# Mutating a nanobody against the acetylase RimI

The target was ribosomal protein S18 acetylase RimI from Litoreibacter.

Target sequence: MKIRTLTSADAEAFQALHIEGVTNYPTAFLRSLGEVRDTSLDELARVLDSGKIMGAFAGKTLIGLAGLAQNGFASARHRAMIGPFYVSTASQGQGAAQALMDALVVKARQMGVLQLELYVWAKNPRAQRFYIRNGFEQVGRIPRSVIIDGEECDDLLMVRALDR

Starting nanobody, numbered sequentially along the chain: QVQLQESGGGLVQPGGSLRLSCTASESAYWGDVMGWYRQISGKERELVARIFIETGETDYSDSVKGRFTITRDNTKNTVYLQMNSLKRGDTAVYYCNARSLLFVYGRDIWGQGTQVTVSS

Predicted starting complex, target first:
């Protein structure tokens, strides 16, 4: 299994996996399926060249994705947000999630990031346990973070210090 | 939670210049692509210019190429639209837009709009 940064050449594979993720876990992506489908491949390719998305590959197949965005303010550049974070349901249990997380931590340290941050659905205990095992702790709860099909969904804000 | 604060609109004579600015209220999560759209009275909202925040690549509508320039200052989370050689046909409400294609806040975010009026 190979972990690498995605580029414009990965736009079709990324969009396909992103659509799968939104379909399976709509609360994890904060984007509607229509919004993801309506994104042009040209625009997506140009945005992927930002280098913000890492992919997990089984052979040539993209099976997982993880985004890392450093805070843009000079006073806050020590902080970075993880998101999206998704491994294909067909490929879960192969260590892809752990490999992506390990690679994100390496990249974050190389960028001088001291704190990783993420949101996770309050009713997703599997994802929460994964992040806890990876040194994240909950620091907040966002009530009614999203409303999906009339259901209010809370998000947990979780953080991990990289220097402590 | 991202809000867009627009400024720089106003009244100007044909051939004049204005500079619009748009500042995002939150940090790195405010967009992958930012830009300006305009709504000329009686017409649909149209793209004027956009910039891909991380790469600096730009797109312009044909009607403004060579006259308008979009730039960014990522240290201030701000994009600027320099509008030169303004024509009466540029009269419109100009809206700042931020789009996130990759991250948690994947919605289009719009400013309130600022009026640009080109008349003598």
């Amino acid at each position: 299994m190979k972990i690498r940064t995605l580029t414009s050449a990965d736009a079709e594979a990324f969009q396909a996996l992103h659509i799968e993720g939104v379909t399976n876990y709509p609360t994890a992506f904060l984007r509607s399926l229509g919004e993801v489908r309506d994104t042009s491949l040209d625009e997506l390719a140009r945005v992927l060249d930002s280098g913000k998305i890492m992919g997990a590959f089984a052979g040539k197949t993209l099976i997982g994705l993880a985004g890392l965005a450093q805070n843009g303010f000079a006073s806050a550049r020590h902080r970075a947000m993880i998101g999206p974070f998704y491994v294909s349901t067909a490929s879960q249990g192969q260590g892809a999630a752990q490999a992506l997380m390990d690679a994100l931590v390496v990249k974050a340290r190389q960028m001088g990031v001291l704190q990783l941050e993420l949101y996770v659905w309050a009713k997703n205990p599997r994802a929460q346990r994964f992040y806890i095992r990876n040194g994240f702790e909950q620091v907040g709860r966002i009530p009614r973070s999203v409303i999906i099909d009339g259901e209010e969904c809370d998000d947990l804000l979780m953080v991990r210090a990289l220097d402590r | 939670q991202v809000q867009l604060q627009e400024s720089g609109g106003g009244l100007v004579q044909p051939g004049g210049s204005l500079r619009l600015s748009c500042t995002a209220s939150e940090s790195a999560y405010w967009g992958d692509v930012m830009g300006w759209y305009r709504q000329i009275s009686g017409k649909e909202r149209e793209l004027v210019a956009r910039i891909f925040i991380e790469t600096g690549e730009t797109d312009y509508s044909d009607s403004v190429k060579g006259r308008f320039t979009i730039t960014r200052d990522n240290t201030k989370n701000t994009v600027y639209l320099q509008m030169n050689s303004l024509k009466r046909g540029d009269t419109a409400v100009y809206y700042c837009n931020a789009r996130s294609l990759l991250f948690v806040y994947g919605r289009d975010i719009w400013g309130q709009g600022t009026q640009v009026t080109v008349s003598s």

All structures and outcomes here were predicted computationally, and none was tested at the bench.

## S27W, E54L and G106Y

The S27W, E54L and G106Y variant underperformed the starting design in silico. Binder Leu54 stayed against target Ser50 and Lys52 but could not keep glutamate's salt bridge to the lysine. Binder Tyr106 lost glycine's backbone hydrogen bond to target Arg31. These losses may have outweighed new hydrogen bonds elsewhere and binder Trp27's added contact with target Gly72.

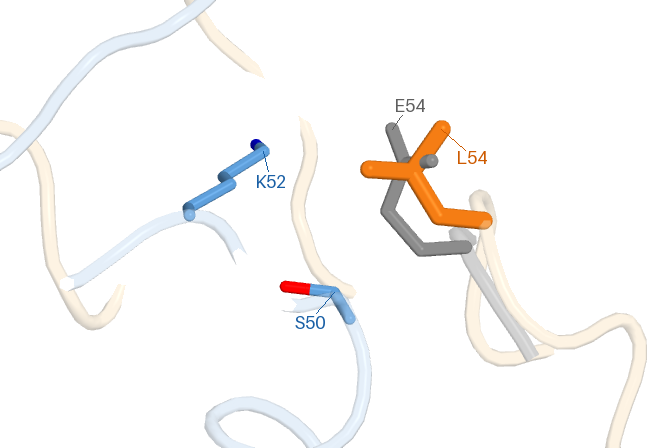
E54L beside target Ser50 and Lys52, with the old side chain gray, the new one orange and target residues blue. Throughout, dashed lines are the polar contacts of just the one model drawn; only those that persist from model to model count as bonds in the text.

## E26Q and D32S

E26Q with D32S was predicted to be strongly deleterious, and the nanobody could not be placed reliably. Binder Glu26 had only grazed target Phe73, whereas binder Asp32 had touched target Val47 and paired with Lys52, making that lost charge the likelier cause.

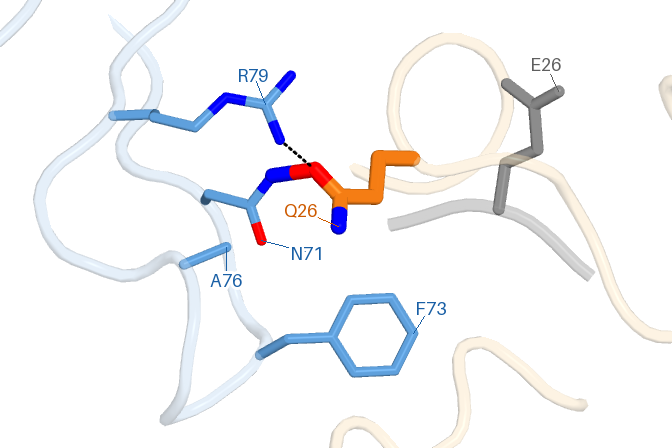
E26Q with target Asn71, Phe73 and Arg79.

## L101R and Y105R

Combining L101R and Y105R gave a variant that underperformed badly in silico, with no dependable binding geometry. Binder Leu101 had rested against target Thr39, Glu43 and Val47, while binder Tyr105 had no stable partner. Arginine may have fitted the leucine's site poorly, though neither mutation was tested alone.

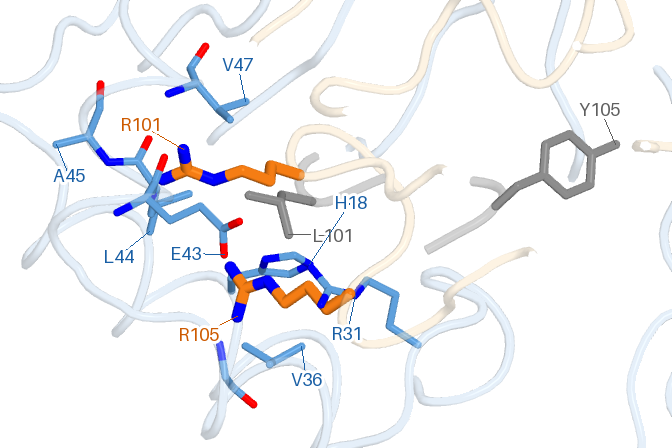
L101R and Y105R overlaid on the working design's pose, with target Arg31, Glu43 and Val47.

## F52V, T58H and L101Y

F52V, T58H and L101Y were predicted to be highly deleterious together, leaving the complex uncertain. Binder Phe52 and Leu101 had both covered target Glu43 and Val47, while binder Thr58 was peripheral. Shrinking one hydrophobic side chain and enlarging the other may have spoiled their shared fit.

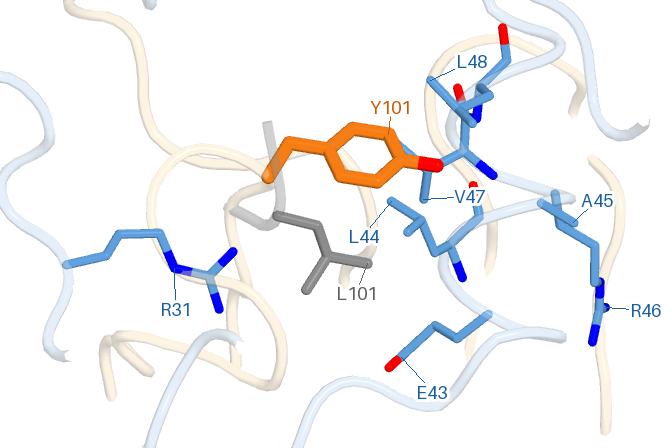
L101Y overlaid on the working design's pose, with target Glu43, Leu44 and Val47.

## D59P, L101D and V104R

With D59P, L101D and V104R, the nanobody underperformed severely in silico and had no trustworthy placement. Proline removed the charge that had paired with target Arg46. The other mutations put charges where hydrophobic side chains had met target Val47 and Leu30, and binder Asp101 might also have repelled target Glu43.

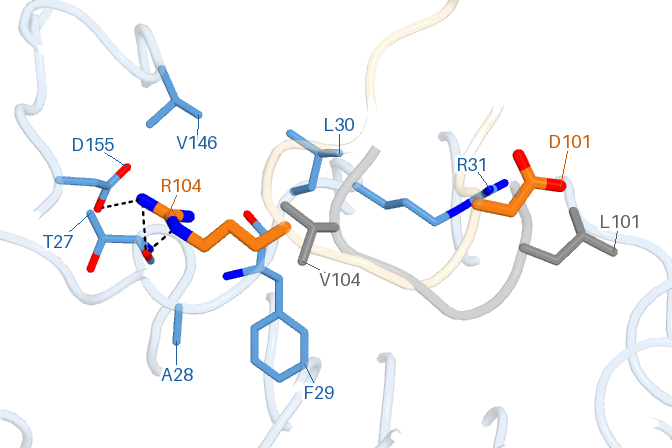
V104R and L101D with target Phe29, Leu30 and Arg31.

## F52Y, S100Y and L101R

The prediction for F52Y, S100Y and L101R was strongly deleterious, without a reliable interface. Binder Ser100 had no persistent contact to lose, but the other mutations added polar groups around target Val47. Every Leu101 replacement had now fared badly, suggesting a preference for leucine, although each came with other changes.

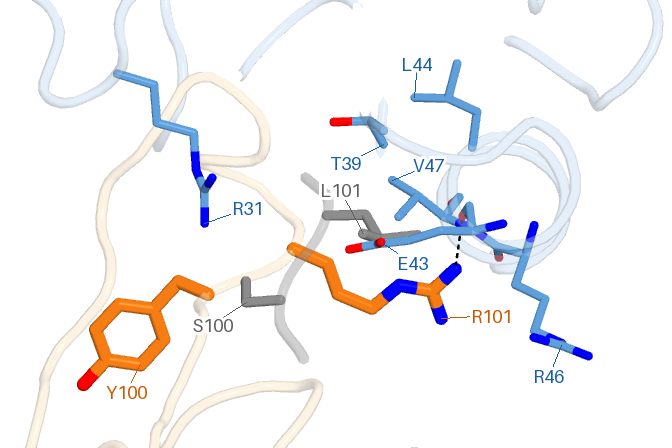
L101R and S100Y with target Thr39, Glu43 and Val47.

## Y29R and R107L

The Y29R and R107L variant underperformed in silico. Binder Tyr29 had lain against target Ala69 and Met81, whereas arginine merely brushed target Asn71 and Phe73. R107L removed only a marginal contact with target Glu35. Losing the ring on a nonpolar patch plausibly cost more than binder Val104 and Tyr105 gained in new packing.

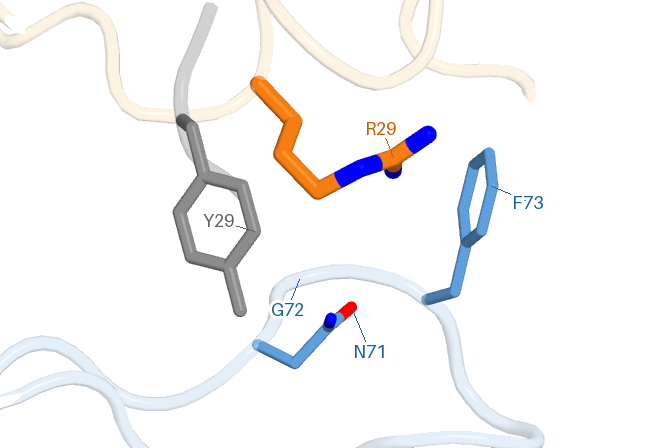
Y29R with target Asn71, Gly72 and Phe73, the earlier binder overlaid on the variant's pose.

## W30F, V104S and Y105R

The variant carrying W30F, V104S and Y105R outperformed the starting design in silico and became the working design. Where tyrosine had lacked a partner, binder Arg105 lay against target Leu30 and Tyr119, hydrogen-bonded to Ser145 and formed a salt bridge with Asp155. Arginine suits such mixed sites because its aliphatic stem ends in a charged hydrogen-bond donor.

Binder Ser104 exchanged valine's packing against target Leu30 for a backbone-to-backbone hydrogen bond, and reached target Phe29, Gly83 and Pro84. Target Arg31 gained bonds to binder Ser100 and Asp108. Binder Phe30, like the tryptophan, made no lasting contact. No mutation could be credited alone, but the result suggested that L101R had been the liability in its earlier pairing with Y105R.

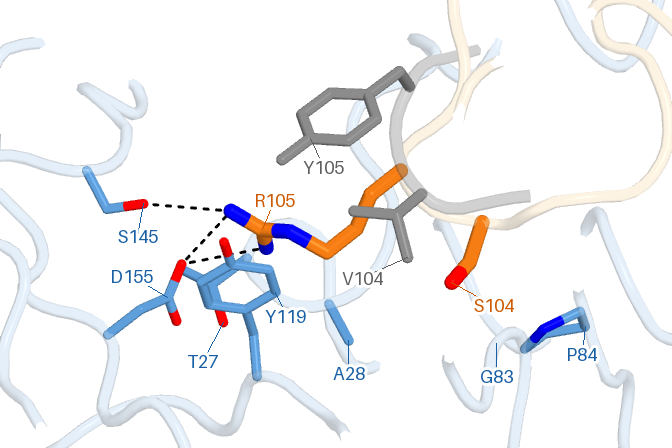
Y105R and V104S with target Pro84, Tyr119, Ser145 and Asp155.

## F103W and R105E

Relative to the new working design, F103W with R105E was predicted to be deleterious. Binder Trp103 kept phenylalanine's contacts and added target Leu68 and Ile82, but binder Glu105 lost all of arginine's partners. Repulsion from target Asp155 offered a reasonable explanation, though the larger ring may also have contributed.

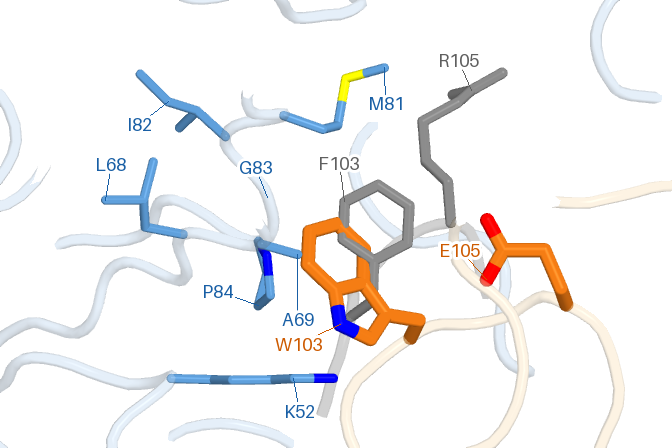
F103W and R105E with target Leu68, Ala69, Met81 and Ile82.

## R50T and D108T

The R50T and D108T variant underperformed in silico. Salt bridges had joined binder Arg50 to target Glu43 and binder Asp108 to target Arg31, and neither threonine held a contact. Removing Arg50's positive charge from beside target Arg46 apparently did not compensate.

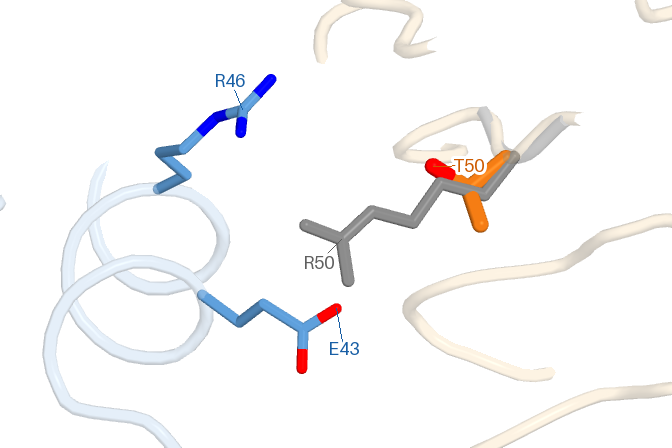
R50T with target Glu43 and Arg46.

## R50N and D59R

Pairing R50N with D59R was predicted to be deleterious. Binder Asn50 scarcely reached target Glu43, arginine's former partner. Binder Arg59 found a salt bridge with target Asp42, but replaced aspartate's attraction to target Arg46 with a like charge. The original charge pattern seemed the better match for this helix.

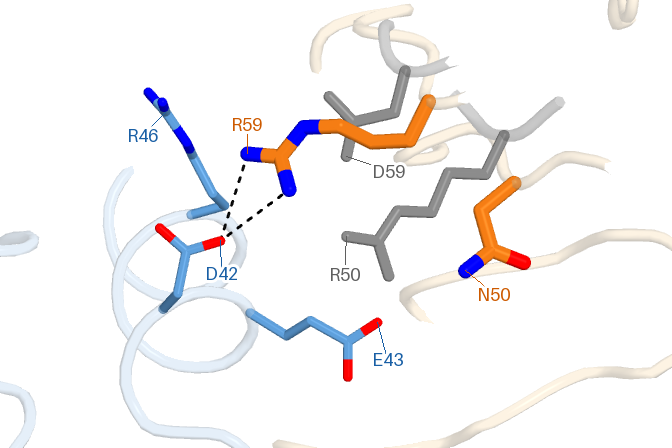
D59R and R50N with target Asp42, Glu43 and Arg46.

## D32F, E54V and F103M

The D32F, E54V and F103M variant underperformed by a wide margin in silico, and its position on the target was uncertain. Both acidic partners of target Lys52 were gone, as was the ring against target Ala69, Met81 and Gly83. Either loss could have mattered.

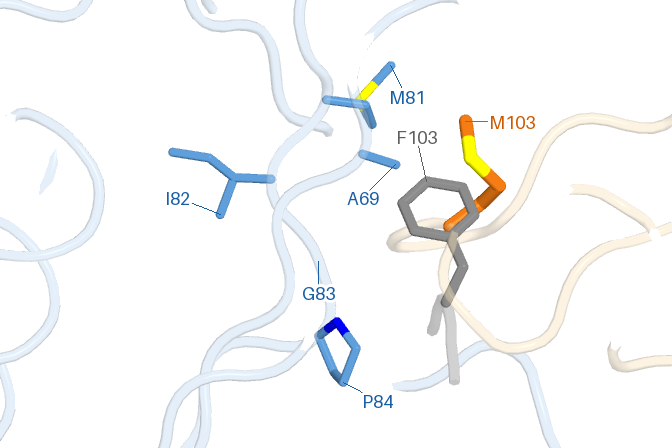
F103M with target Ala69, Met81 and Gly83.

## D59P, L102M and F103L

Together, D59P, L102M and F103L were predicted to be severely deleterious and yielded no credible complex. Binder Leu102 had occupied a hydrophobic site including target Phe14, Val47, Leu48 and Ile53. The replacements at binder positions 102 and 103 remained nonpolar, so altered shape may have hurt, as may proline's backbone constraint and the lost pairing with target Arg46.

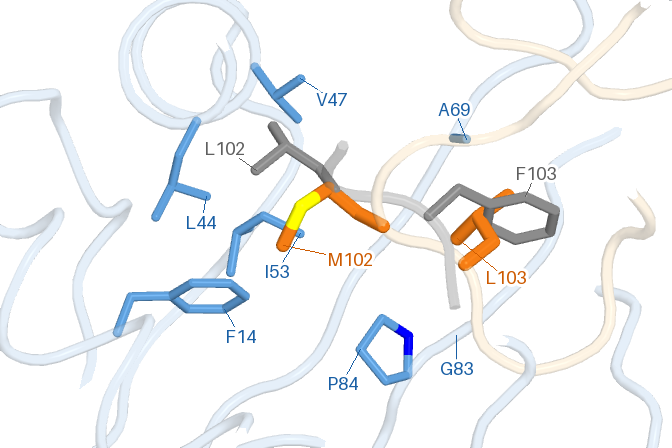
L102M and F103L with target Phe14, Val47, Ile53 and Ala69.

## A28F and V33I

A28F with V33I was predicted to be beneficial, and both joined the working design. Binder Ala28 had only skimmed target Asn71 and Gly72, whereas phenylalanine settled against target Met81. Binder Ile33 turned valine's glancing contact with target Val47 into closer packing. Larger nonpolar side chains probably filled spare room, although binder Phe52 lost contact with target Glu43.

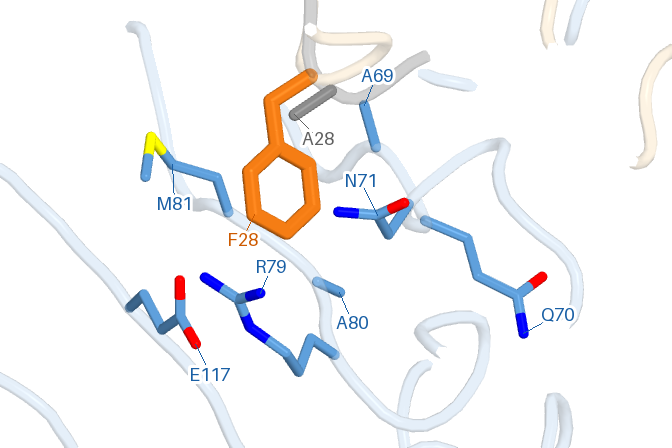
A28F with target Ala69, Asn71 and Met81.

## R50T and E54L

The R50T and E54L variant greatly underperformed the updated working design in silico and could not be positioned with confidence. The mutations removed salt-bridge partners of target Glu43 and Lys52. Each had appeared in a milder setback, so their costs may have compounded, though the surrounding sequence differed.

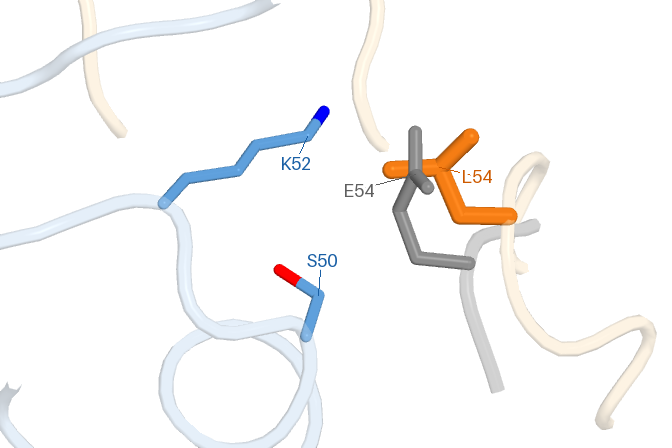
E54L with target Ser50 and Lys52.

## S27N, D32N and T58A

S27N, D32N and T58A were predicted to be strongly deleterious. Binder Asn27 retained contact with target Phe73, and T58A removed only a faint contact with target Arg46. Binder Asn32 still touched target Val47 but lacked the salt bridge to Lys52, and binder Thr55, Leu102 and Phe103 lost some packing. Since asparagine resembles aspartate in shape, this pointed to the charge at position 32, without isolating it.

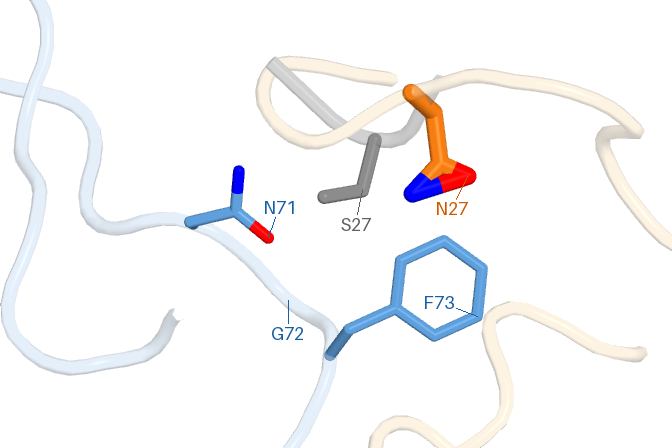
S27N with target Asn71, Gly72 and Phe73.

## F28M, F52M and F103I

The F28M, F52M and F103I variant underperformed drastically in silico, with its binding mode unresolved. Binder Phe28 and Phe103 had both met target Met81, while binder Phe52 had covered target Arg46 and Val47. Flexible or branched side chains perhaps could not reproduce those broad, flat surfaces.

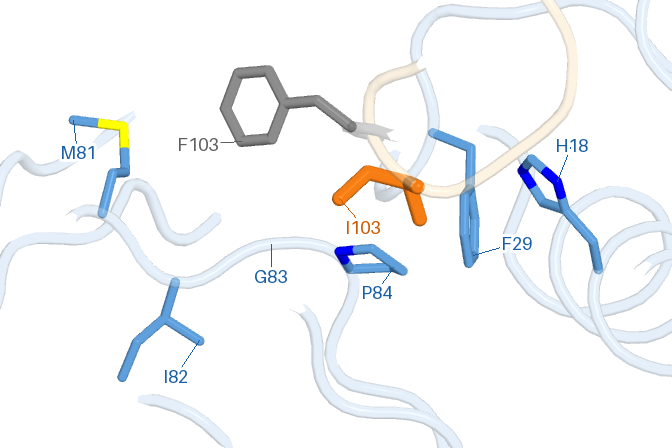
F103I overlaid on the working design's pose, with target Met81, Gly83 and Pro84.

## The final design and what the target wants

The best design carried W30F, V104S, Y105R, A28F and V33I. It far outperformed the starting nanobody in silico and had a confidently predicted interface.

Final sequence: QVQLQESGGGLVQPGGSLRLSCTASESFYFGDIMGWYRQISGKERELVARIFIETGETDYSDSVKGRFTITRDNTKNTVYLQMNSLKRGDTAVYYCNARSLLFSRGRDIWGQGTQVTVSS

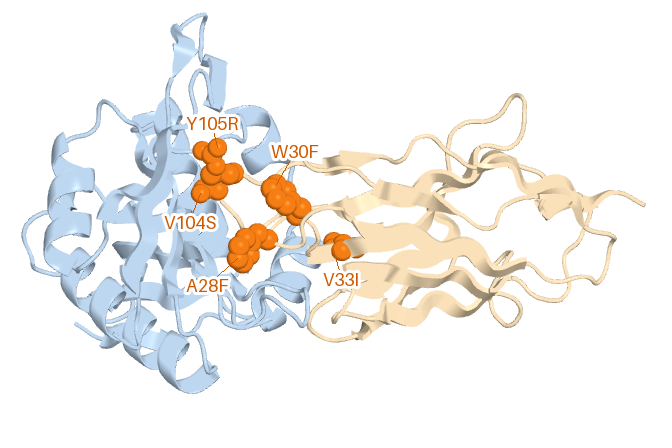
The final complex, with the target pale blue, the binder pale orange and mutated side chains as orange spheres.

The predictions favored a hydrophobic center: binder Ile33, Phe52, Leu101 and Leu102 around target Val47, and aromatic rings at binder positions 28, 29 and 103 against target Met81. Around it they favored matched charges, with binder Asp32 and Glu54 facing target Lys52, binder Arg50 and Arg99 facing target Glu43, and binder Glu57 and Asp59 facing target Arg46. In the binder's CDR3 loop, they favored a small Ser104 beside the backbone of target Leu30 and a long, positive Arg105 reaching target Asp155.

Because mutations came in groups, these preferences remained inferences. The predictions argued against neutralizing or reversing the paired charges, putting charged or bulky residues at binder position 101, and trading interface rings for nonaromatic side chains.